Engineer: The target is FlgN, a bacterial flagellar biosynthesis protein. The site is a mostly helical surface with a short loop at one end, and the binder is a 93-residue minibinder.

Target sequence: MKRIEPSHTTPSAIDPQRLLFLVERKKRLVDDFLEATRTAVEVDIEHDDEKNTAEFLRLVEVRESCITEINAVDRELNGTEPAGAKLSRNDAAALRAGLDRTRQNLLEAARLSRNLEDSLTLVCRRLQDRGTRSVSSARAVAGYGGGTPPPRFLDTRS

Starting binder: DKEKLKRLRLTLKRAFEQFFELLYIALKNFDEDDIEEVVEEFVLVIVDGIEDEDELEEFEEFIEKRDDKNKRERIEAIFKYFEEYEKKIRKKE

Predicted complex (target, then binder):
């Protein structure tokens, strides 16, 4: 990441309606990212299904587009001084609600994105193990535990 | 199969990059009162993404050694660590 020295830029007062628009737009972009992530978590990517693979990739593209647009909004917001904006009582409440919602959905999107990463990692590991285990699987079928571990499964503790 | 695995790994890399970008966006959040939740998600991402035990120990020591007197110093330190970690992930992949 490359940073430009912000001390060269004096923030300017932003039009209150532009500020509200940008905050609402950011909120909607975060909502779209979150929804794309929610949907992506539900797509079955482990089994061969060209329709599912295409849907998953489309959702990855939606996430990427949202990020690009959020960064564009943030660049404009960073060039302004929101504290200098004179907002009516209703506009200030709308601004706060939008910021609170945006923060809530960013955290939820992060949690779901972590779940997505875990799911993708597990699928990759299973496919890798299947490829290496074609010979090892034959050995595991002949394995000595009868296919079921004894009662010392971790489940005996729960 | 081999072709499916290669495709999934590329998709995992893209999704991971998007996840880091999202957390970076959240770190630029201008409300210090909410930053602790964001910092915790960053920590969890880094911990979950580190497979090398030596790298994991290094990160845990970095986090444990943070006795920052204020939230600003903590945020700046996490930003710097995240930037370096992102460079490692992009370079590795």
């Amino acid at each position: 990441m490359k940073r430009i020295e912000p001390s060269h830029t004096t923030p300017s007062a932003i039009d209150p309606q532009r500020l509200l628009f940008l905050v609402e737009r950011k909120k909607r972009l975060v909502d779209d990212f979150l929804e794309a992530t929610r949907t992506a978590v539900e797509v079955d990517i482990e089994h061969d299904d060209e329709k599912n693979t295409a849907e998953f990739l489309r959702l990855v593209e939606v996430r990427e587009s949202c990020i690009t647009e959020i960064n564009a909004v943030d660049r404009e917001l960073n060039g302004t001084e929101p504290a200098g904006a004179k907002l009516s009582r209703n506009d200030a409440a709308a601004l706060r609600a939008g910021l609170d919602r945006t923060r809530q959905n960013l955290l939820e999107a992060a949690r779901l994105s972590r779940n997505l990463e875990d799911s993708l990692t597990l699928v990759c590991r299973r496919l890798q193990d299947r490829g290496t285990r074609s010979v090892s699987s034959a050995r595991a079928v002949a394995g000595y535990g009868g296919g079921t571990p004894p009662p010392r499964f971790l489940d005996t503790r729960s | 199969d081999k072709e499916k695995l290669k495709r999934l790994r590329l998709t995992l890399k893209r999704a991971f990059e998007q996840f880091f970008e999202l957390l970076y966006i959240a770190l630029k959040n201008f409300d210090e009162d909410d930053i602790e939740e964001v910092v915790e998600e960053f920590v969890l991402v880094i911990v979950d993404g580190i497979e090398d035990e030596d790298e994991l120990e290094e990160f845990e020591e970095f986090i444990e050694k943070r006795d920052d007197k204020n939230k600003r110093e903590r945020i700046e330190a996490i930003f710097k660590y995240f930037e370096e970690y992102e460079k490692k992930i992009r370079k590795k992949e």

How do the two fit together?

Analyst: Binder helix 1 lies along the target's helices, meeting both hydrophobic and charged side chains, and helix 2 sits beside it. Nothing here is measured in a lab: the structures are predicted, and each effect is judged from the computed interface. Every mutant is made from the incumbent, the best design so far, and compared with it.

Engineer: What does L23E/E41D do?

Analyst: The modelled interaction gets much weaker. In the incumbent, binder L23 on helix 1 grazes target A110, while binder E41 on helix 2 brushes target L107 and R111. The mutant cannot be placed reliably. A charge at position 23 may be costly beside a nonpolar patch, but the pair leaves the cause open.

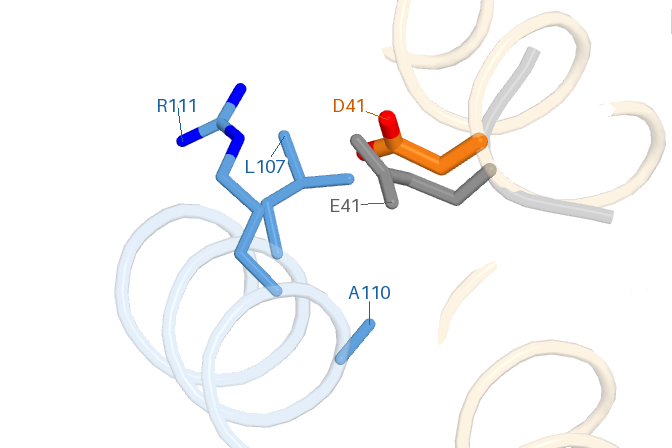
E41D overlaid on the incumbent's pose, with the old side chain gray, the new one orange, and target L107, A110 and R111 blue. Throughout, dashed lines are the polar contacts of just the one model drawn; the description keeps to bonds found in a majority of the models.

Engineer: How about R14E/D34E?

Analyst: It ranks far lower. Binder R14, on helix 1, rests against target V60 and forms salt bridges with target E61 and E64, while binder D34, on helix 2, pairs with target R103. No dependable pose emerges for the mutant. Reversing the charge at position 14 probably turns attraction to the two glutamates into repulsion.

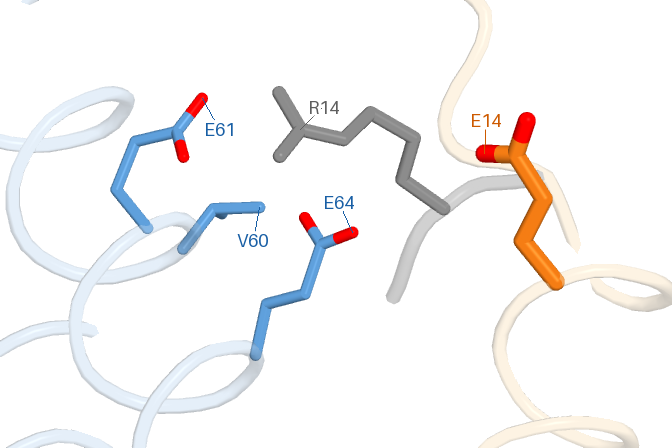
R14E overlaid on the incumbent's pose, beside target V60, E61 and E64.

Engineer: What happens with A15K?

Analyst: Predicted affinity falls sharply. Binder A15 sits midway along helix 1, with a backbone hydrogen bond to target R63. The mutant's placement is uncertain, but a long, positive lysine plausibly crowds a space suited to alanine and repels that arginine.

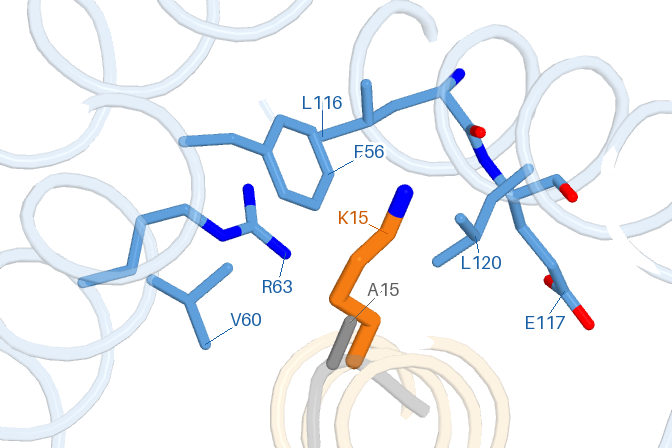
A15K among target F56, V60, R63, E117 and L120.

Engineer: And D34L/E41D?

Analyst: This mutant ranks lower. Binder L34 gives up the salt bridge to target R103 and only skims that residue and target L107. The pose shifts, and binder D41 pairs with target R114, which loses its contacts with binder F19 and D48. The new salt bridge seems not to repay those losses, though neither edit can be blamed alone.

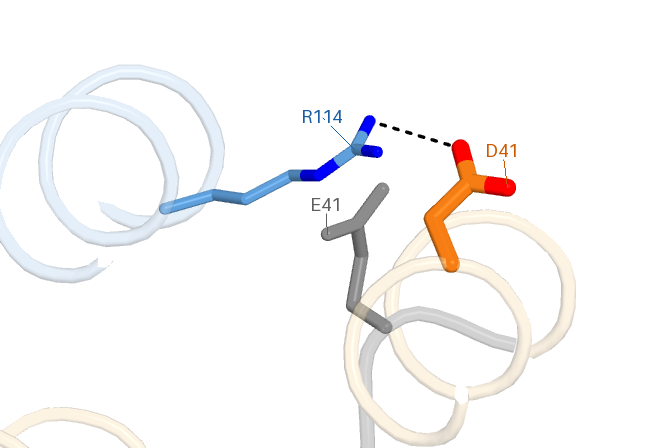
E41D near target R114, with the old binder overlaid on the new pose.

Engineer: Where does F19S/L44E land?

Analyst: About level, so the incumbent stays. On helix 1, the ring of binder F19 lies against target A110, S113, R114 and E117, whereas serine hydrogen-bonds to target R63 and E117. On helix 2, binder E44 keeps leucine's contact with target R114 and adds a salt bridge. Binder A26 and E37 lose touch with target L106 and L107, respectively. The polar gains may offset the lost packing.

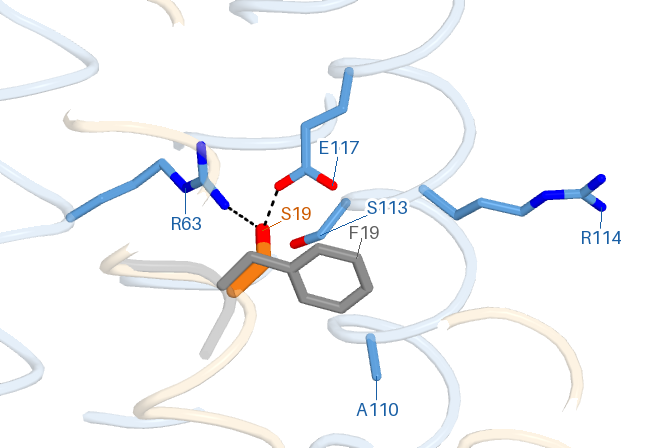
F19S with target R63, A110, S113, R114 and E117.

Engineer: What about D34E alone?

Analyst: Predicted affinity is essentially unchanged, and the edit is not kept. The longer acid still pairs with target R103. Binder F30 and F42 gain contacts with target L107 and A110, while binder A15 and E37 lose theirs with target R63 and L107. This points to R14E as the likely problem in R14E/D34E.

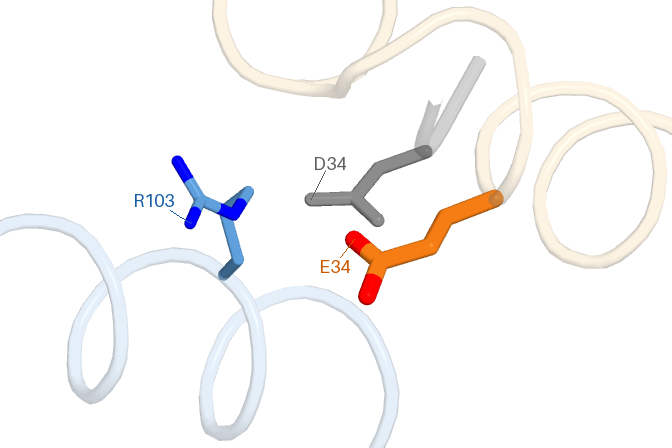
D34E beside target R103.

Engineer: How does L8E fare?

Analyst: The modelled interaction gets weaker. Binder L8, early in helix 1, nestles against target I45 and C124. With glutamate there, the complex has no trustworthy arrangement, probably because these nonpolar neighbours cannot replace the water that a carboxylate would have to shed.

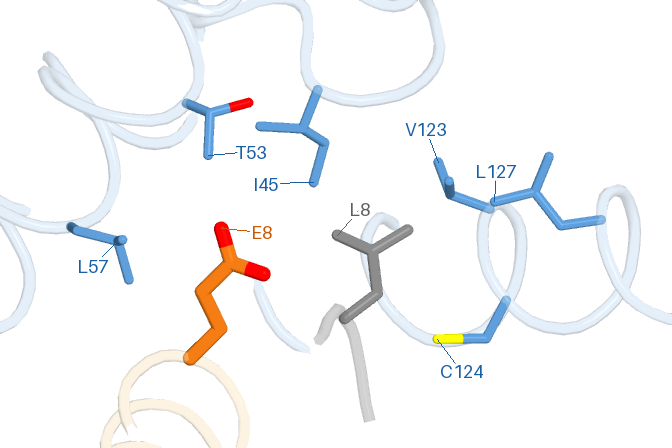
L8E overlaid on the incumbent's pose, among target I45, V123, C124 and L127.

Engineer: What comes of Q18D/F19Y?

Analyst: A large fall in predicted affinity. Binder Q18, on helix 1, hydrogen-bonds to target R63 and the backbone of target V60, and also lies against target E64 and I67. Aspartate is shorter, lacks the amide donor and would bring negative charge near target E64. Tyrosine adds a hydroxyl to the closely surrounded ring of binder F19. Either could hurt, and there is no reliable pose to inspect.

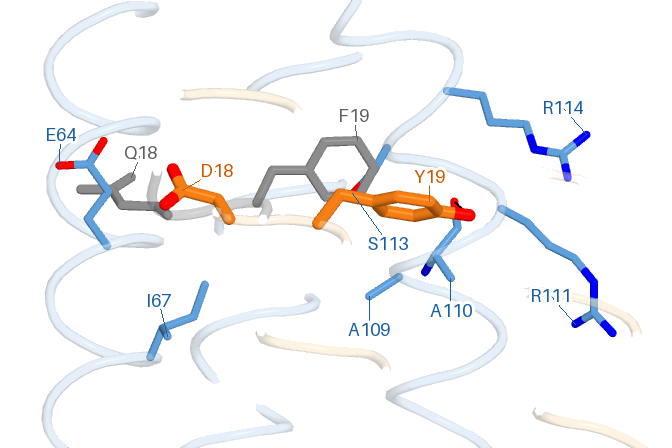
Q18D/F19Y with target E64, I67, A110, S113 and R114.

Engineer: And E41Y?

Analyst: It ranks about the same and is not carried forward. Binder E41 only brushes target L107 and R111, whereas tyrosine settles against that arginine. An aromatic ring can suit an arginine neighbour, but it appears to bring no net benefit here.

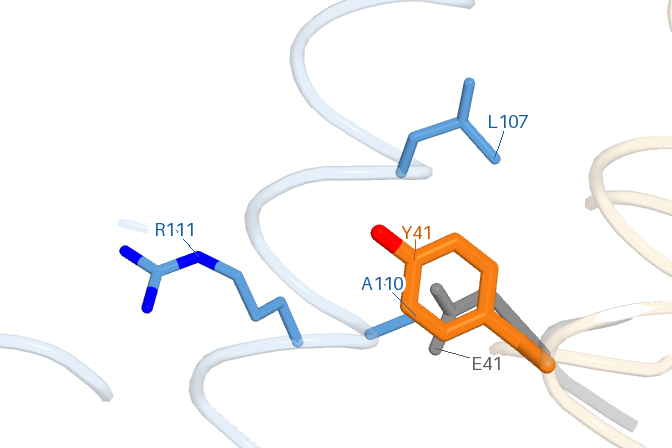
E41Y near target L107, A110 and R111.

Engineer: What does R9E/A26K do?

Analyst: Predicted affinity falls. Toward opposite ends of helix 1, binder R9 hydrogen-bonds to target Q128 and binder A26 touches target L106. The mutant's docking is unresolved. Glutamate may fail to keep that hydrogen bond, or lysine may put a charge against the leucine, and the two effects cannot be separated.

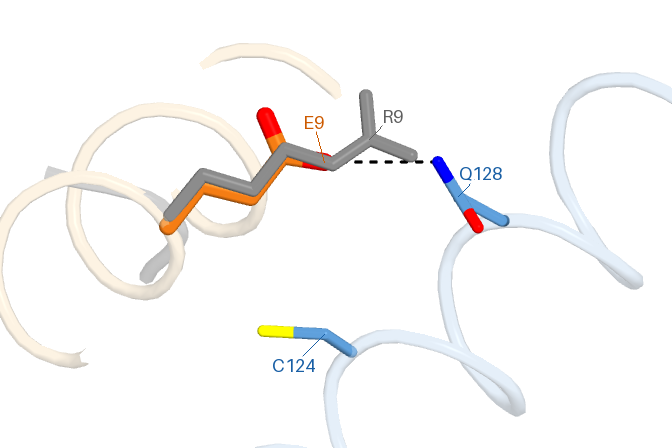
R9E beside target C124 and Q128.

Engineer: How about K4S/N29K?

Analyst: That one ranks far lower. At the start of helix 1, binder K4 forms a salt bridge with target D48 in the loop and leans on target L127. At the other end, binder N29 grazes target R103. Serine lacks lysine's reach and charge, and a lysine at position 29 could repel the arginine. Both are inferences, as the mutant finds no convincing placement.

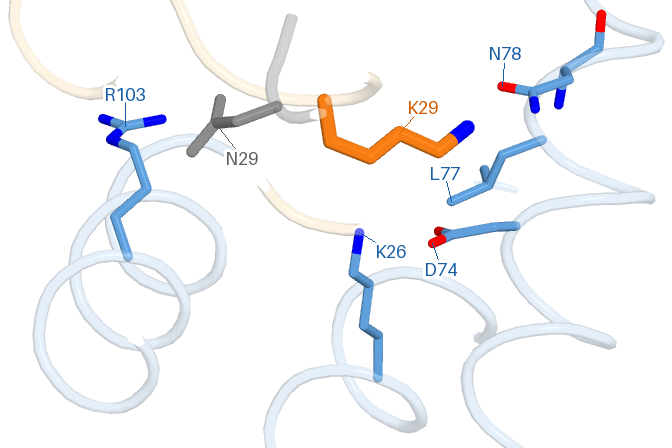
N29K overlaid on the incumbent's pose, near target K26, D74 and R103.

Engineer: What happens with A26M?

Analyst: The modelled interaction gets much stronger, and this mutant becomes the incumbent. Where alanine reaches only target L106, methionine reaches both L106 and L107. The pose shifts, bringing binder F42 on helix 2 against target L107, A110 and R111. Binder A15 and F16 lose their backbone hydrogen bonds to the target, and binder F19 leaves target S113. A longer, flexible hydrophobic side chain seems to fill the leucine patch well enough to outweigh that.

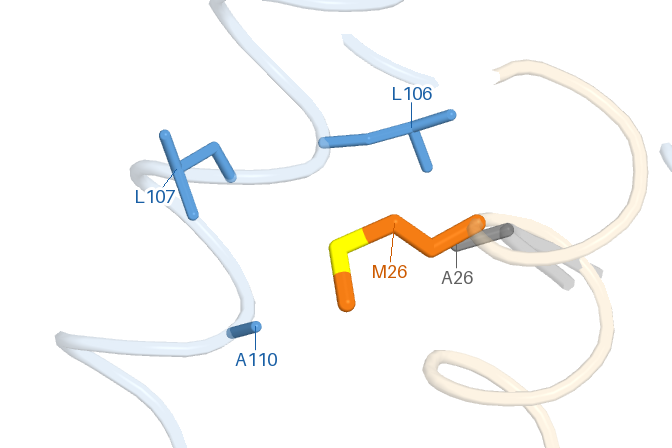
A26M with target L106, L107 and A110.

Engineer: With M26 in place, what does V45N/R72Y do?

Analyst: Predicted affinity rises, so both edits join the incumbent. Binder V45, on helix 2, touches target R114, but asparagine makes no lasting target contact, and neither residue at position 72 on helix 4 does. Elsewhere, binder E86 gains a salt bridge to target R114, binder F30 meets target L106, and binder F19 regains target S113. The effect looks indirect: the edited residues' contacts do not explain it, and neither edit can take sole credit.

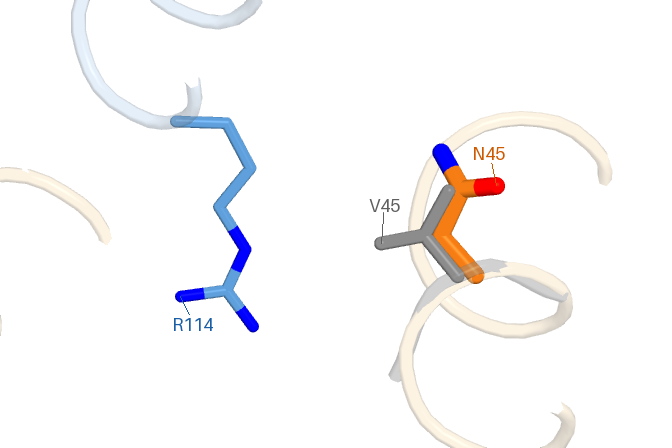
V45N beside target R114.

Engineer: How does F42L fare on that background?

Analyst: It ranks far lower. Binder F42 spans target L107, A110 and R111, while leucine keeps only A110. The pose shifts, and binder F30, E41 and E86 lose contacts with target L106, R111 and R114, respectively, although binder L12 picks up target T121. The broad ring probably braces helix 2 in a way that leucine cannot.

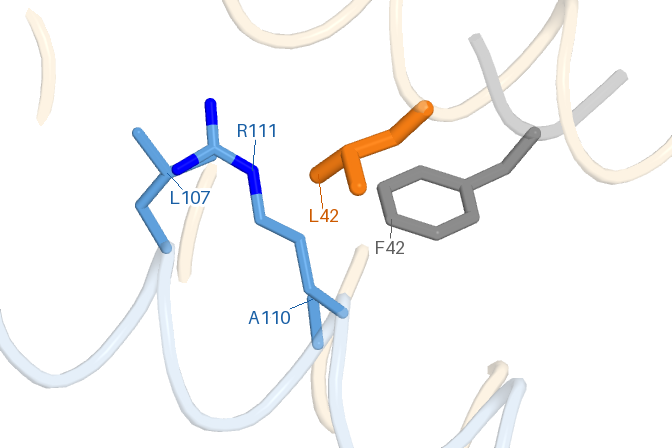
F42L with target L107, A110 and R111.

Engineer: And I25V?

Analyst: The modelled interaction gets much weaker. Late in helix 1, binder V25 still touches target I70 and L106, as isoleucine does. Yet the pose shifts: binder E41 loses its salt bridge to target R111, and binder F42 leaves target A110 and R111, while binder K4 gains a salt bridge to target D48. Isoleucine's extra carbon may help hold the binder at an angle that lets helix 2 engage.

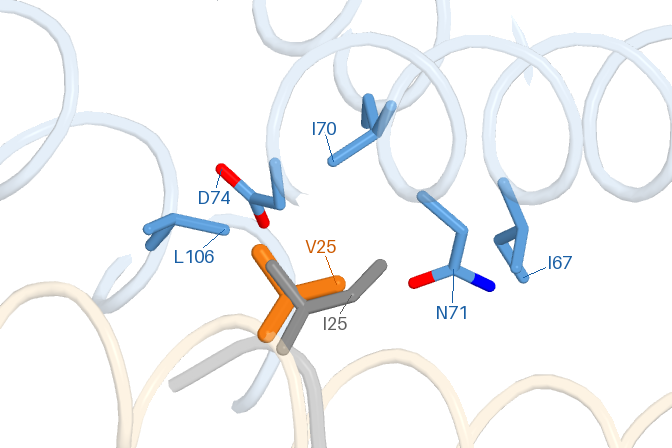
I25V among target I67, I70, N71, D74 and L106.

Engineer: Which design comes out best overall?

Analyst: The one carrying A26M/V45N/R72Y, which ranks far higher than the start and has a confidently predicted interface.

Its sequence is: DKEKLKRLRLTLKRAFEQFFELLYIMLKNFDEDDIEEVVEEFVLNIVDGIEDEDELEEFEEFIEKRDDKNKYERIEAIFKYFEEYEKKIRKKE

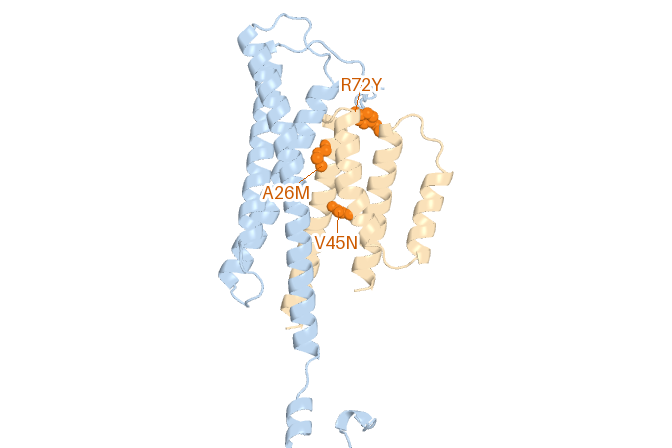
The whole final complex, with the target pale blue, the binder pale orange and the A26M/V45N/R72Y side chains as orange spheres.

Engineer: So what does this target want from a binder?

Analyst: The predictions favor well-fitted hydrophobic side chains around target L106, L107 and A110. That means methionine at binder position 26, isoleucine at 25 and phenylalanine at 42, with binder L22 and F30 packing alongside. Further along helix 1, they favor a nonpolar residue at 8 against target I45, a positive one at 14 facing target E61 and E64, and a small one at 15.

Binder K4, R9 and Q18 supply hydrogen bonds and look worth keeping, though each is changed only in a pair. There is some latitude on the starting design, which tolerates glutamate at 34, tyrosine at 41, and serine at 19 together with glutamate at 44.

The predictions argue against putting charge into snug or nonpolar sites, facing the target's glutamates with an acid, and trimming binder positions 25 or 42, where even a conservative edit shifts the pose and sharply lowers predicted affinity.